Q: The target is histidinol phosphatase from Deinococcus, and the binder is a 78-residue minibinder. Everything said here about structure and binding is computed, and none of it has been measured.
Target sequence: MQNNLVFRAGVQVMRVDLHVHTEVSHDCRTPLRDIPAWMLRTNTRVIAVTDHDQARGGPELARIVADLGLQGRLSIIPGAEITTTEGELNALFLQERIPKGLTPEETVREIKAQGGLVMLQHGFDPLKRYRLRPEATRRIAADIDVVEVFNSRLSRHHWNGVALAWAQQRGLPVCAGSDAHTLRDIGEAWVETPFRTVRTPAELLAALRDGVVGGHWTHPVYAYGRKQWRTLNGRFRRPR
Starting binder, the first baseline: SEQREVLLYAIREVIIELPDKEGRREALRMVEEVERNDFEDEEYARRVRRILNMLRLKGPDPEEAADILQEVLDRMMQ

Folding the sequences together gives this model.
Amino acid sequence: MQNNLVFRAGVQVMRVDLHVHTEVSHDCRTPLRDIPAWMLRTNTRVIAVTDHDQARGGPELARIVADLGLQGRLSIIPGAEITTTEGELNALFLQERIPKGLTPEETVREIKAQGGLVMLQHGFDPLKRYRLRPEATRRIAADIDVVEVFNSRLSRHHWNGVALAWAQQRGLPVCAGSDAHTLRDIGEAWVETPFRTVRTPAELLAALRDGVVGGHWTHPVYAYGRKQWRTLNGRFRRPR
Amino acid sequence: SEQREVLLYAIREVIIELPDKEGRREALRMVEEVERNDFEDEEYARRVRRILNMLRLKGPDPEEAADILQEVLDRMMQ
Repeated sequence: MQNNLVFRAGVQVMRVDLHVHTEVSHDCRTPLRDIPAWMLRTNTRVIAVTDHDQARGGPELARIVADLGLQGRLSIIPGAEITTTEGELNALFLQERIPKGLTPEETVREIKAQGGLVMLQHGFDPLKRYRLRPEATRRIAADIDVVEVFNSRLSRHHWNGVALAWAQQRGLPVCAGSDAHTLRDIGEAWVETPFRTVRTPAELLAALRDGVVGGHWTHPVYAYGRKQWRTLNGRFRRPR
Repeated sequence: SEQREVLLYAIREVIIELPDKEGRREALRMVEEVERNDFEDEEYARRVRRILNMLRLKGPDPEEAADILQEVLDRMMQ
């Protein structure tokens, strides 16, 4: 099984991808069993499994990782992409499934009750059919824990920049998500950060704080996240 | 400031995806003017609002982006 190690200035680094769909989602066929080898090959050491309205994909994948003896090298965050009455919200670190069809506020309450993190994903792209409605975003803004500022599947790349400005002005942690629907999509958007296992919300937030956003999109902005985020990390991102 | 730099970065990202070459060039010149000069908050906001208003004329996508970035600007100036 190919295991690509990457180093920056003598420090081992890894990619973190917080927006991944699997065969558990109705619109994805990626077998759970194929994911660990791909994660190692791409140096994607942390993913959040955010299947549509299901929370079982993450725990099932984590069991596969453990059965392979890889739990010291790969971290699986259990989560879901949850349908609310006003669009979708991502949850990270779920213990149990949250019913679809709750209001955004009720959904946030359920996530927080489990000790989970509320993630605003692709929230400004108007061509993302299920984006959270802007008014709902405003109502729950104080409850958002993490903002996705790079999504590989947006209709326009500039929505990543808009999300960044929105999050940064509010002092919110930022992340990246491939919105993977095939195996090869996994790791196409990332936070690159010093290697560590990630098992708790606090460990994730530390890894995001120490990281640099990057990703691939359909336009030639390949270096977008690296160039801009290094500047922001070196001068503008907390903590420096 | 970091907030100003991130806001102007986001505006640039909208501009570079406009289909109109002349519109892109004009908007970029306006952004560069704001970047080169250390305008006081009132003048900075006035100039950035002018850029955002120009983006609103370029279609519904740039218009919605400009509306969100206007909210960011307004919160910065509070």
Step 1 makes two mutations together: Glu2 to Arg, near the start of helix 1, and Asp61 to Glu, in helix 4. How does the pair fare?

A: It is favored by the calculation, so both mutations are carried into a new baseline. The contacts don't show why. Glu2 hydrogen-bonds to the target's Gln168 and also touches Phe236, while Arg2 makes only slight contact with Gln168. Asp61 has a salt bridge with the target's Arg156 and hydrogen bonds to His158 and Trp159; Glu61 keeps only the salt bridge. Elsewhere, the binder's Glu13 loses a hydrogen bond to His157. The gain belongs to the pair, since neither mutation is tested alone.

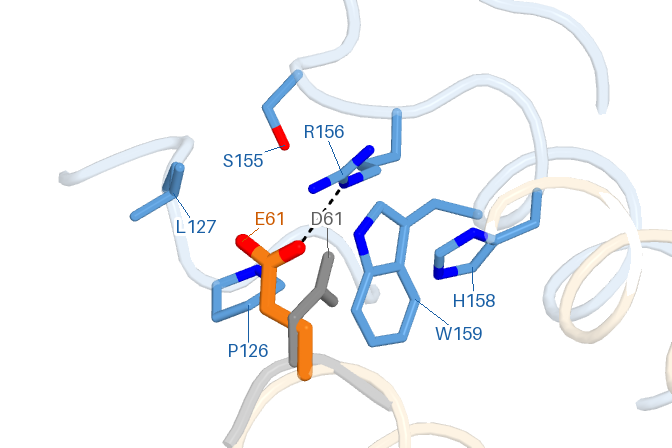
Asp61 to Glu, with the old side chain in gray, the new one in orange and target residues including Arg156, His158 and Trp159 in blue. Here and below, any dashes link polar atoms that lie close in one sampled model; the text goes by what most predictions agree on, which may be fewer bonds.

Q: Step 2 takes that baseline and changes Pro19 to Asp, in the loop after helix 1, and Arg50 to Ala, in helix 3. What happens?

A: Predicted binding is essentially unchanged, and the baseline stays as it was. None of the four side chains, old or new, has a steady contact with the target. Both positions seem to lie outside the interface, which would explain why even a change of charge matters so little.

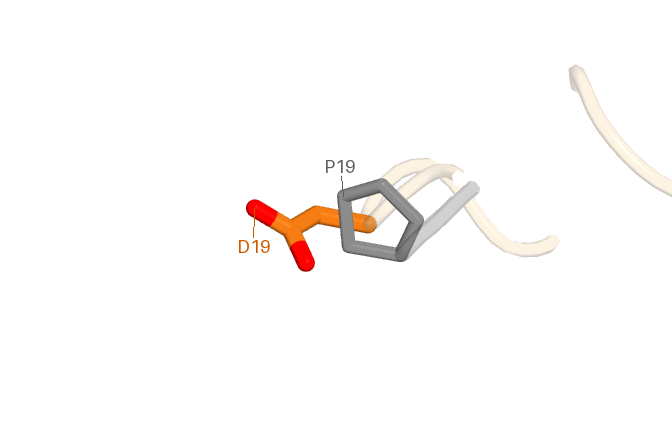
Pro19 to Asp, with no target residue close enough to be drawn.

Q: Step 3 tries Pro19 to Asp again, now with Lys21 to Pro at the beginning of helix 2. Does the new partner matter?

A: Hardly: the calculation again sees no real difference, and neither mutation is kept. Asp19 now grazes the target's Arg156, an opposite charge, but the touch is too slight to count for much. Position 21 has no steady contact as either lysine or proline.

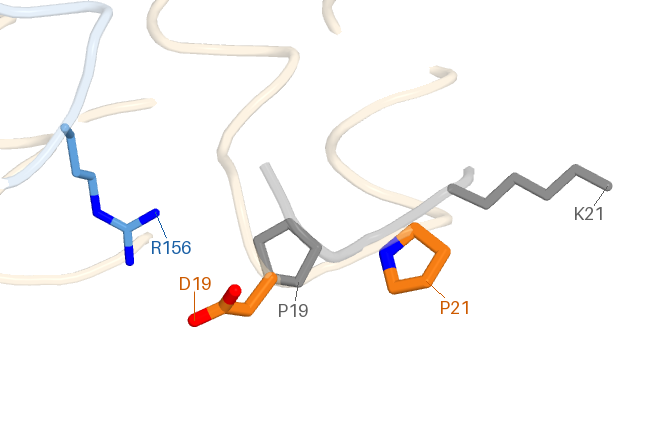
Pro19 to Asp and Lys21 to Pro, with the target's Arg156.

Q: Step 4 pairs Glu5 to Tyr, in helix 1, with Ile68 to Gly, in helix 4. What is the result?

A: The pair is strongly disfavored by the calculation, which can no longer place the binder reliably on the target. The baseline stands. In it, Glu5 has no steady contact, whereas Ile68 rests against the target's Phe124 and Val162. Glycine has no side chain to fill that greasy spot, a likely part of the problem, though Tyr5 may contribute too.

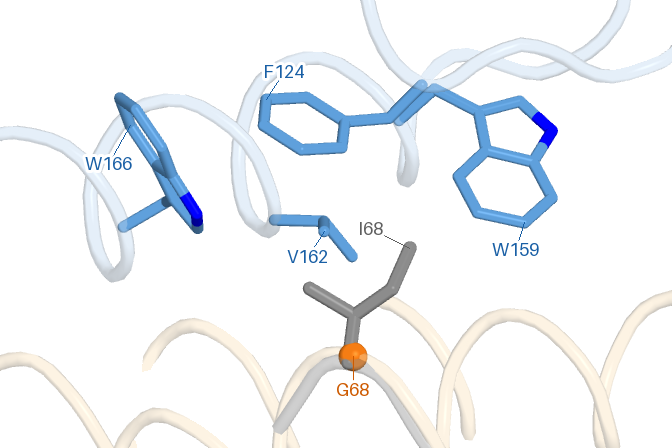
Ile68 to Gly, laid onto the earlier design's pose, near the target's Phe124, Trp159, Val162 and Trp166.

Q: Step 5 changes two acidic residues of helix 1, Glu13 to Tyr and Glu17 to Ile. How do they do?

A: Predicted binding is sharply reduced, and again the model gives no dependable placement. In the baseline, Glu13 lies against the target's His158. Glu17 hydrogen-bonds to the backbone of His157 and His158 and to the His158 side chain. Isoleucine's side chain cannot form hydrogen bonds, so losing those links probably hurts, but the step does not separate position 17 from position 13. Neither mutation is kept.

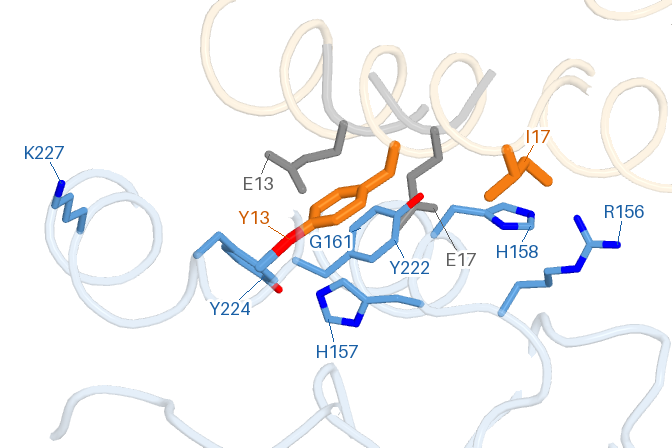
Glu13 to Tyr and Glu17 to Ile, near the target's Arg156, His157 and His158.

Q: Step 6 combines Val14 to Pro, in the middle of helix 1, with Glu64 to Asn, in helix 4. What does the calculation say?

A: The modelled interface deteriorates badly, so the baseline is kept. Pro14 still touches the target's His158, as Val14 does. Glu64 has a salt bridge with Arg131 and contacts with Pro126 and Trp159, while Asn64 retains only a slight touch on Trp159. Some contacts to Arg156 appear in exchange: a salt bridge from Glu17 and packing from Glu61. Proline tends to disrupt a helix, which may matter more here than any single contact.

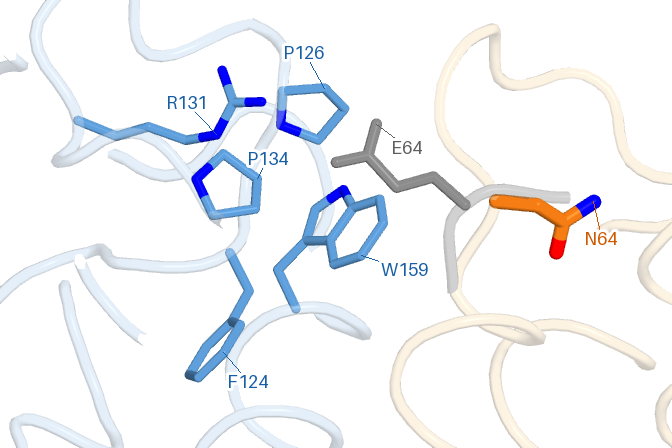
Glu64 to Asn, near the target's Phe124, Pro126, Arg131 and Trp159.

Q: Step 7 puts isoleucine at two places in helix 1: Glu5 to Ile and Val14 to Ile. Is that better or worse?

A: Worse, by a clear margin, and neither mutation is adopted. The contacts do not explain it. Position 5 still has no steady partner, and Ile14 lies against the target's His158 just as Val14 does.

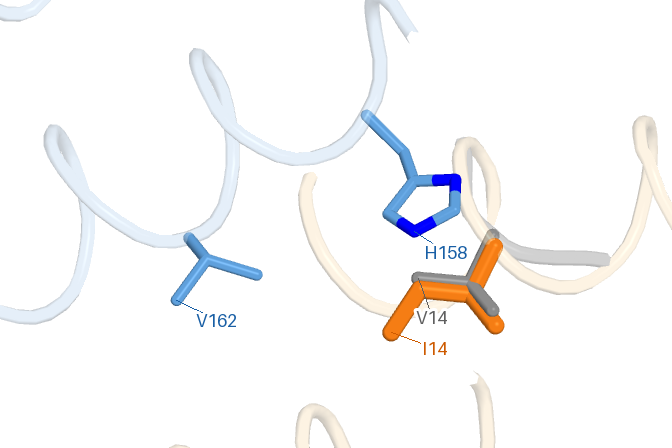
Val14 to Ile, near the target's His158 and Val162.

Q: Step 8 returns to Arg50 to Ala and adds Glu64 to Val. What changes?

A: Predicted binding is improved, and both mutations join the baseline. Position 50 touches nothing on the target before or after. Glu64 gives up its salt bridge with Arg131 and its contact with Pro126, yet Val64 keeps its place against Trp159. A greasy side chain plausibly suits that aromatic surface better than a charged one. Arg50 to Ala made no real difference in step 2, which points towards Val64 without proving it.

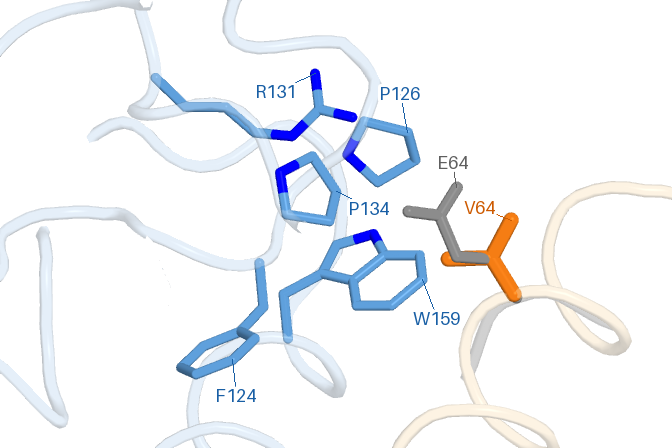
Glu64 to Val, near the target's Pro126, Arg131 and Trp159.

Q: Step 9 starts from this newer baseline and changes Glu13 to Phe and Glu71 to His, the latter in helix 4. How does it turn out?

A: Very poorly: the calculation strongly disfavors the pair and loses a trustworthy binding position. Glu13 is lying against the target's His158, and Glu71 has a salt bridge with Arg170. Both replacements remove a negative charge, which may weaken the match to this basic region, but the two effects cannot be separated. The baseline is unchanged.

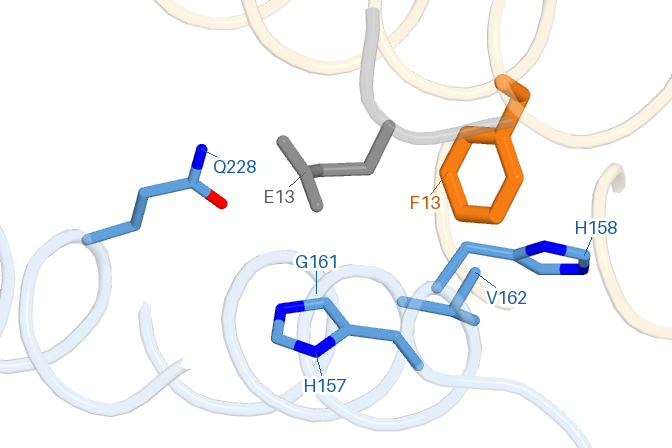
Glu13 to Phe, laid onto the earlier design's pose, near the target's His157, His158 and Gly161.

Q: Step 10 puts glutamate back at two positions: Arg2 to Glu and Val64 to Glu. What is the effect?

A: Predicted binding falls steeply, even though the contact list grows. Arg2 hydrogen-bonds to the backbone of the target's Leu232; Glu2 instead hydrogen-bonds to and packs against Gln168. Glu64 regains its salt bridge with Arg131 and still touches Trp159. So more polar contacts do not guarantee a better prediction. The baseline keeps Arg2 and Val64, which look better than glutamate at least as a pair.

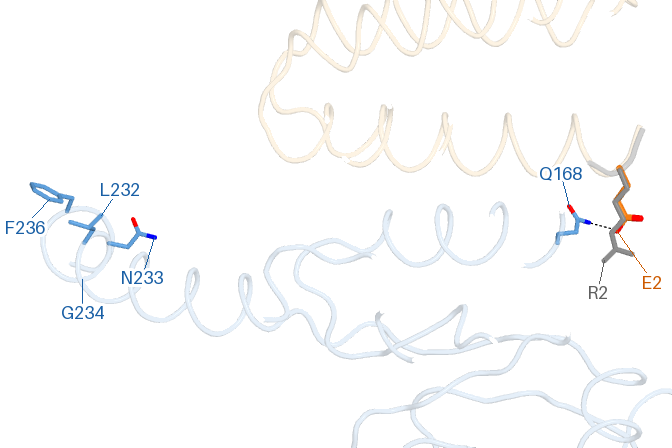
Arg2 to Glu, near the target's Gln168, Leu232 and Phe236.

Q: Step 11 changes Leu7 to Trp and Ala10 to Gly, both in helix 1. Do they help?

A: No, the modelled interface collapses and the placement becomes unreliable, so both are dropped. Leu7 only brushes the target's Ala165, while Ala10 sits against Gly161. Tryptophan is much larger than leucine and may not fit, though the loss of Ala10's small side chain could also count.

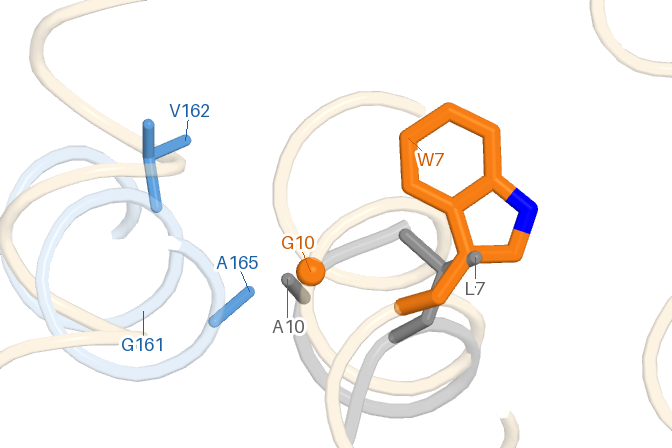
Leu7 to Trp and Ala10 to Gly, laid onto the earlier design's pose, near the target's Gly161, Val162 and Ala165.

Q: Step 12 makes two conservative-looking mutations, Val6 to Leu in helix 1 and Glu35 to Gln in helix 2. How are they judged?

A: Far worse than the baseline, which therefore stays. Val6 packs against the target's Leu164, Ala165, Gln168 and Leu232; Leu6 keeps only Leu164 and Gln168. Both side chains are greasy, so the difference may be one of size and shape. Position 35 has no steady contact in either form, but its share in the loss is not tested separately.

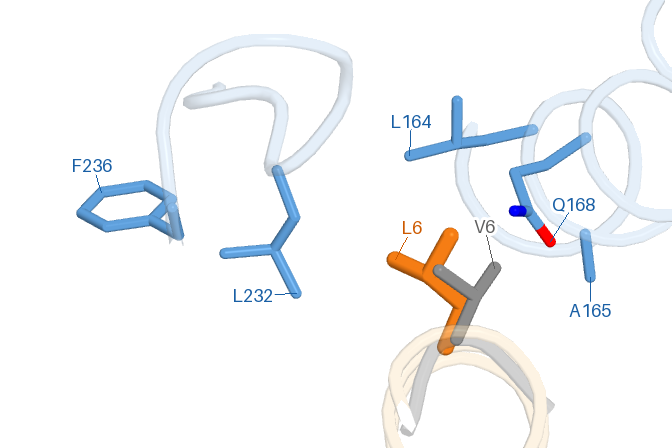
Val6 to Leu, near the target's Leu164, Ala165, Gln168 and Leu232.

Q: Step 13 changes Glu35 to Arg and Glu71 to Asn. Where does that land?

A: About level with the baseline, so nothing is carried forward. Position 35 again lacks a steady contact. Glu71's salt bridge with the target's Arg170 becomes a hydrogen bond from Asn71, so a polar, uncharged side chain can apparently still hold that arginine.

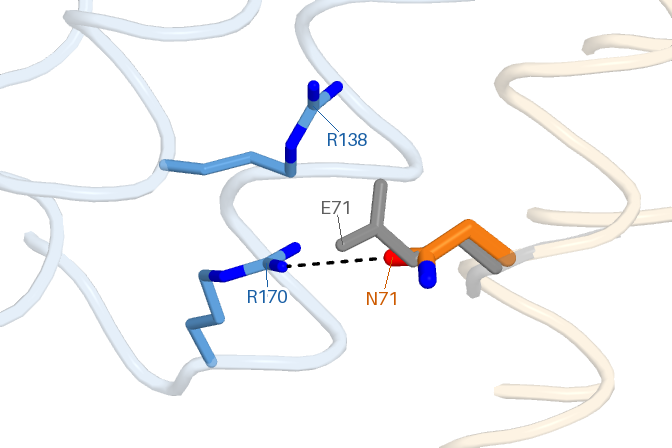
Glu71 to Asn, near the target's Arg138 and Arg170.

Q: Step 14 goes back to the helix 1 acids, with Glu13 to Asn and Glu17 to Arg. What does the model make of them?

A: It disfavors them heavily, and no reliable placement survives. In the baseline, Glu13 packs against the target's His158, and Glu17 both packs on and hydrogen-bonds to that histidine. Arg17 brings a positive charge close to the target's Arg156, where repulsion is likely. Asn13 may add to the damage. The baseline holds.

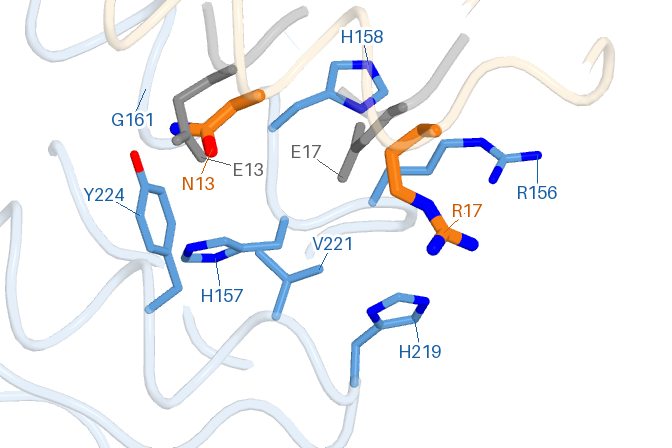
Glu13 to Asn and Glu17 to Arg, near the target's Arg156, His157 and His158.

Q: Step 15 changes Arg2 to Met and shortens Glu17 to Asp. What follows?

A: The modelled interface improves, and both mutations enter the baseline. Arg2 gives up its hydrogen bond to the backbone of Leu232, and Met2 packs against the target's Arg235 and Phe236 instead. Asp17 keeps both the hydrogen bond and the packing to His158. The binder's Tyr9 also gains contacts with Phe236 and Arg238. Greasy contact with Phe236 is a reasonable source of the gain, though Asp17 may share in it.

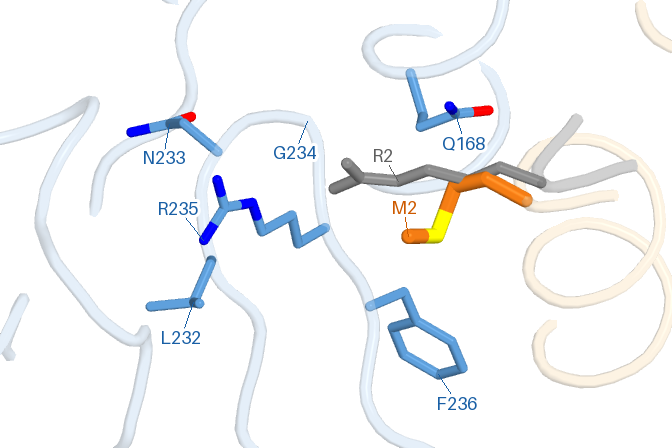
Arg2 to Met, near the target's Leu232, Arg235 and Phe236.

Q: Step 16 trims Glu35 to Ala and reshapes Leu69 to Ile, in helix 4. What is the outcome?

A: A large drop in predicted binding, with the binder no longer placed confidently. In this baseline Glu35 has a salt bridge with the target's Arg238, which alanine cannot make. Leu69 packs against Val162, and isoleucine is just as greasy but differently shaped. Either change could be responsible, and both are rejected.

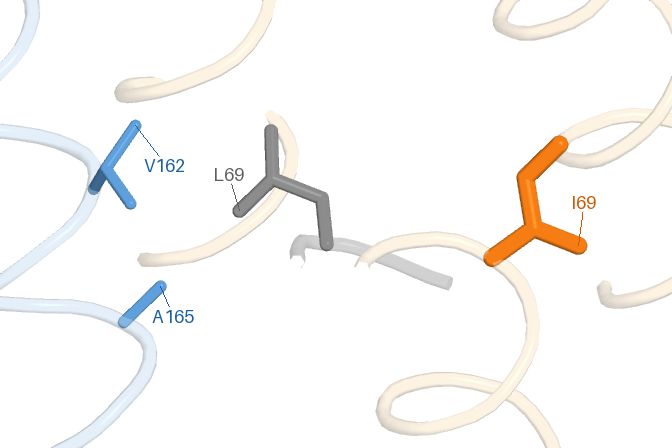
Leu69 to Ile, laid onto the earlier design's pose, near the target's Val162 and Ala165.

Q: Step 17 changes Glu13 to Gln and Lys58 to Phe, in helix 3. How does this compare?

A: It is disfavored by the calculation, plainly but less drastically than the previous step. Gln13 still packs against the target's His158, and position 58 touches nothing before or after. Asp17 gains contact with Arg156, while Tyr9 loses Phe236, which may be part of the cost. The baseline remains.

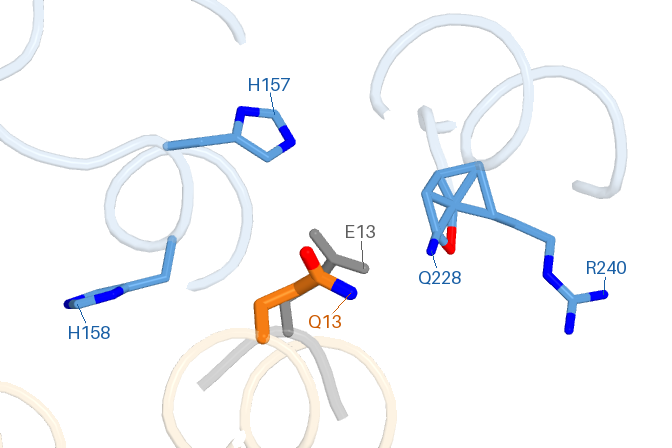
Glu13 to Gln, near the target's His157, His158 and Gln228.

Q: Step 18 reverses two charges in helix 4: Glu61 to Arg and Glu71 to Arg. What happens?

A: Predicted binding is drastically reduced, and the placement is lost. Glu61 has a salt bridge with the target's Arg156 and packs on Trp159; Glu71 has a salt bridge with Arg170. The new arginines would meet arginines, so repulsion is the likely reason. Neither is kept.

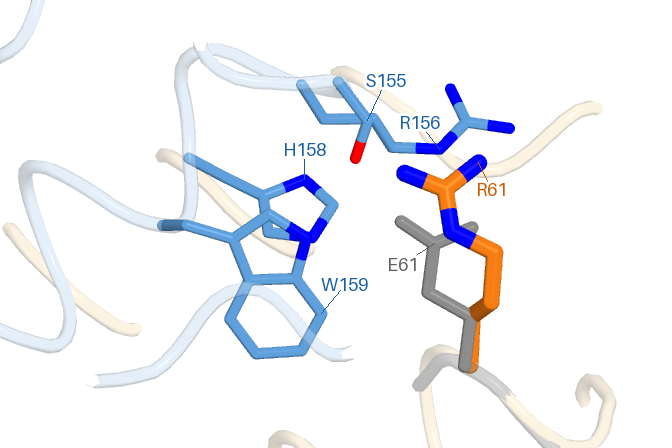
Glu61 to Arg, laid onto the earlier design's pose, near the target's Ser155, Arg156, His158 and Trp159.

Q: Which design is best overall?

A: The one from step 15, predicted to be far better than the start. It carries Glu2 to Met, Glu17 to Asp, Arg50 to Ala, Asp61 to Glu and Glu64 to Val.
Best design: SMQREVLLYAIREVIIDLPDKEGRREALRMVEEVERNDFEDEEYARRVRAILNMLRLKGPEPEVAADILQEVLDRMMQ

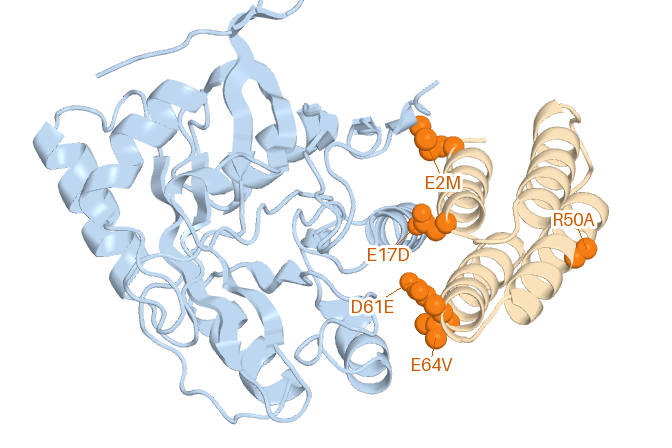
The whole complex, with the target in pale blue, the binder in pale orange and the side chains that differ from the start as orange spheres.

Q: What, then, does this target want from a binder?

A: The predictions favor two helices, 1 and 4, that combine greasy contacts with well-placed acids. In helix 1, they favor methionine at position 2, near the target's Arg235 and Phe236, and valine at 6 and 14. Small Ala10 fits against Gly161, and Tyr9, never varied, reaches Phe236 and Arg238. In helix 4, Val64 suits Trp159, while Ile68 and Leu69 cover Val162.

Acids suit the basic patches. Glu61 faces Arg156, Glu71 faces Arg170, and position 17 works as Glu or Asp beside His158. Asn71 is also tolerated. Glu13 is worth keeping, since Tyr, Phe, Asn and Gln all appear in losing pairs. Glu35 is less clear: arginine there was harmless before the salt bridge with Arg238 appeared in the model.

The predictions advise against arginine at 17, 61 or 71, proline at 14, glycine at 10 or 68, and even modest reshaping at 6, 14 or 69. Because mutations came in pairs, most of these single-position lessons remain tentative. Positions 19, 21 and 50 lie away from the interface and seem freer to change.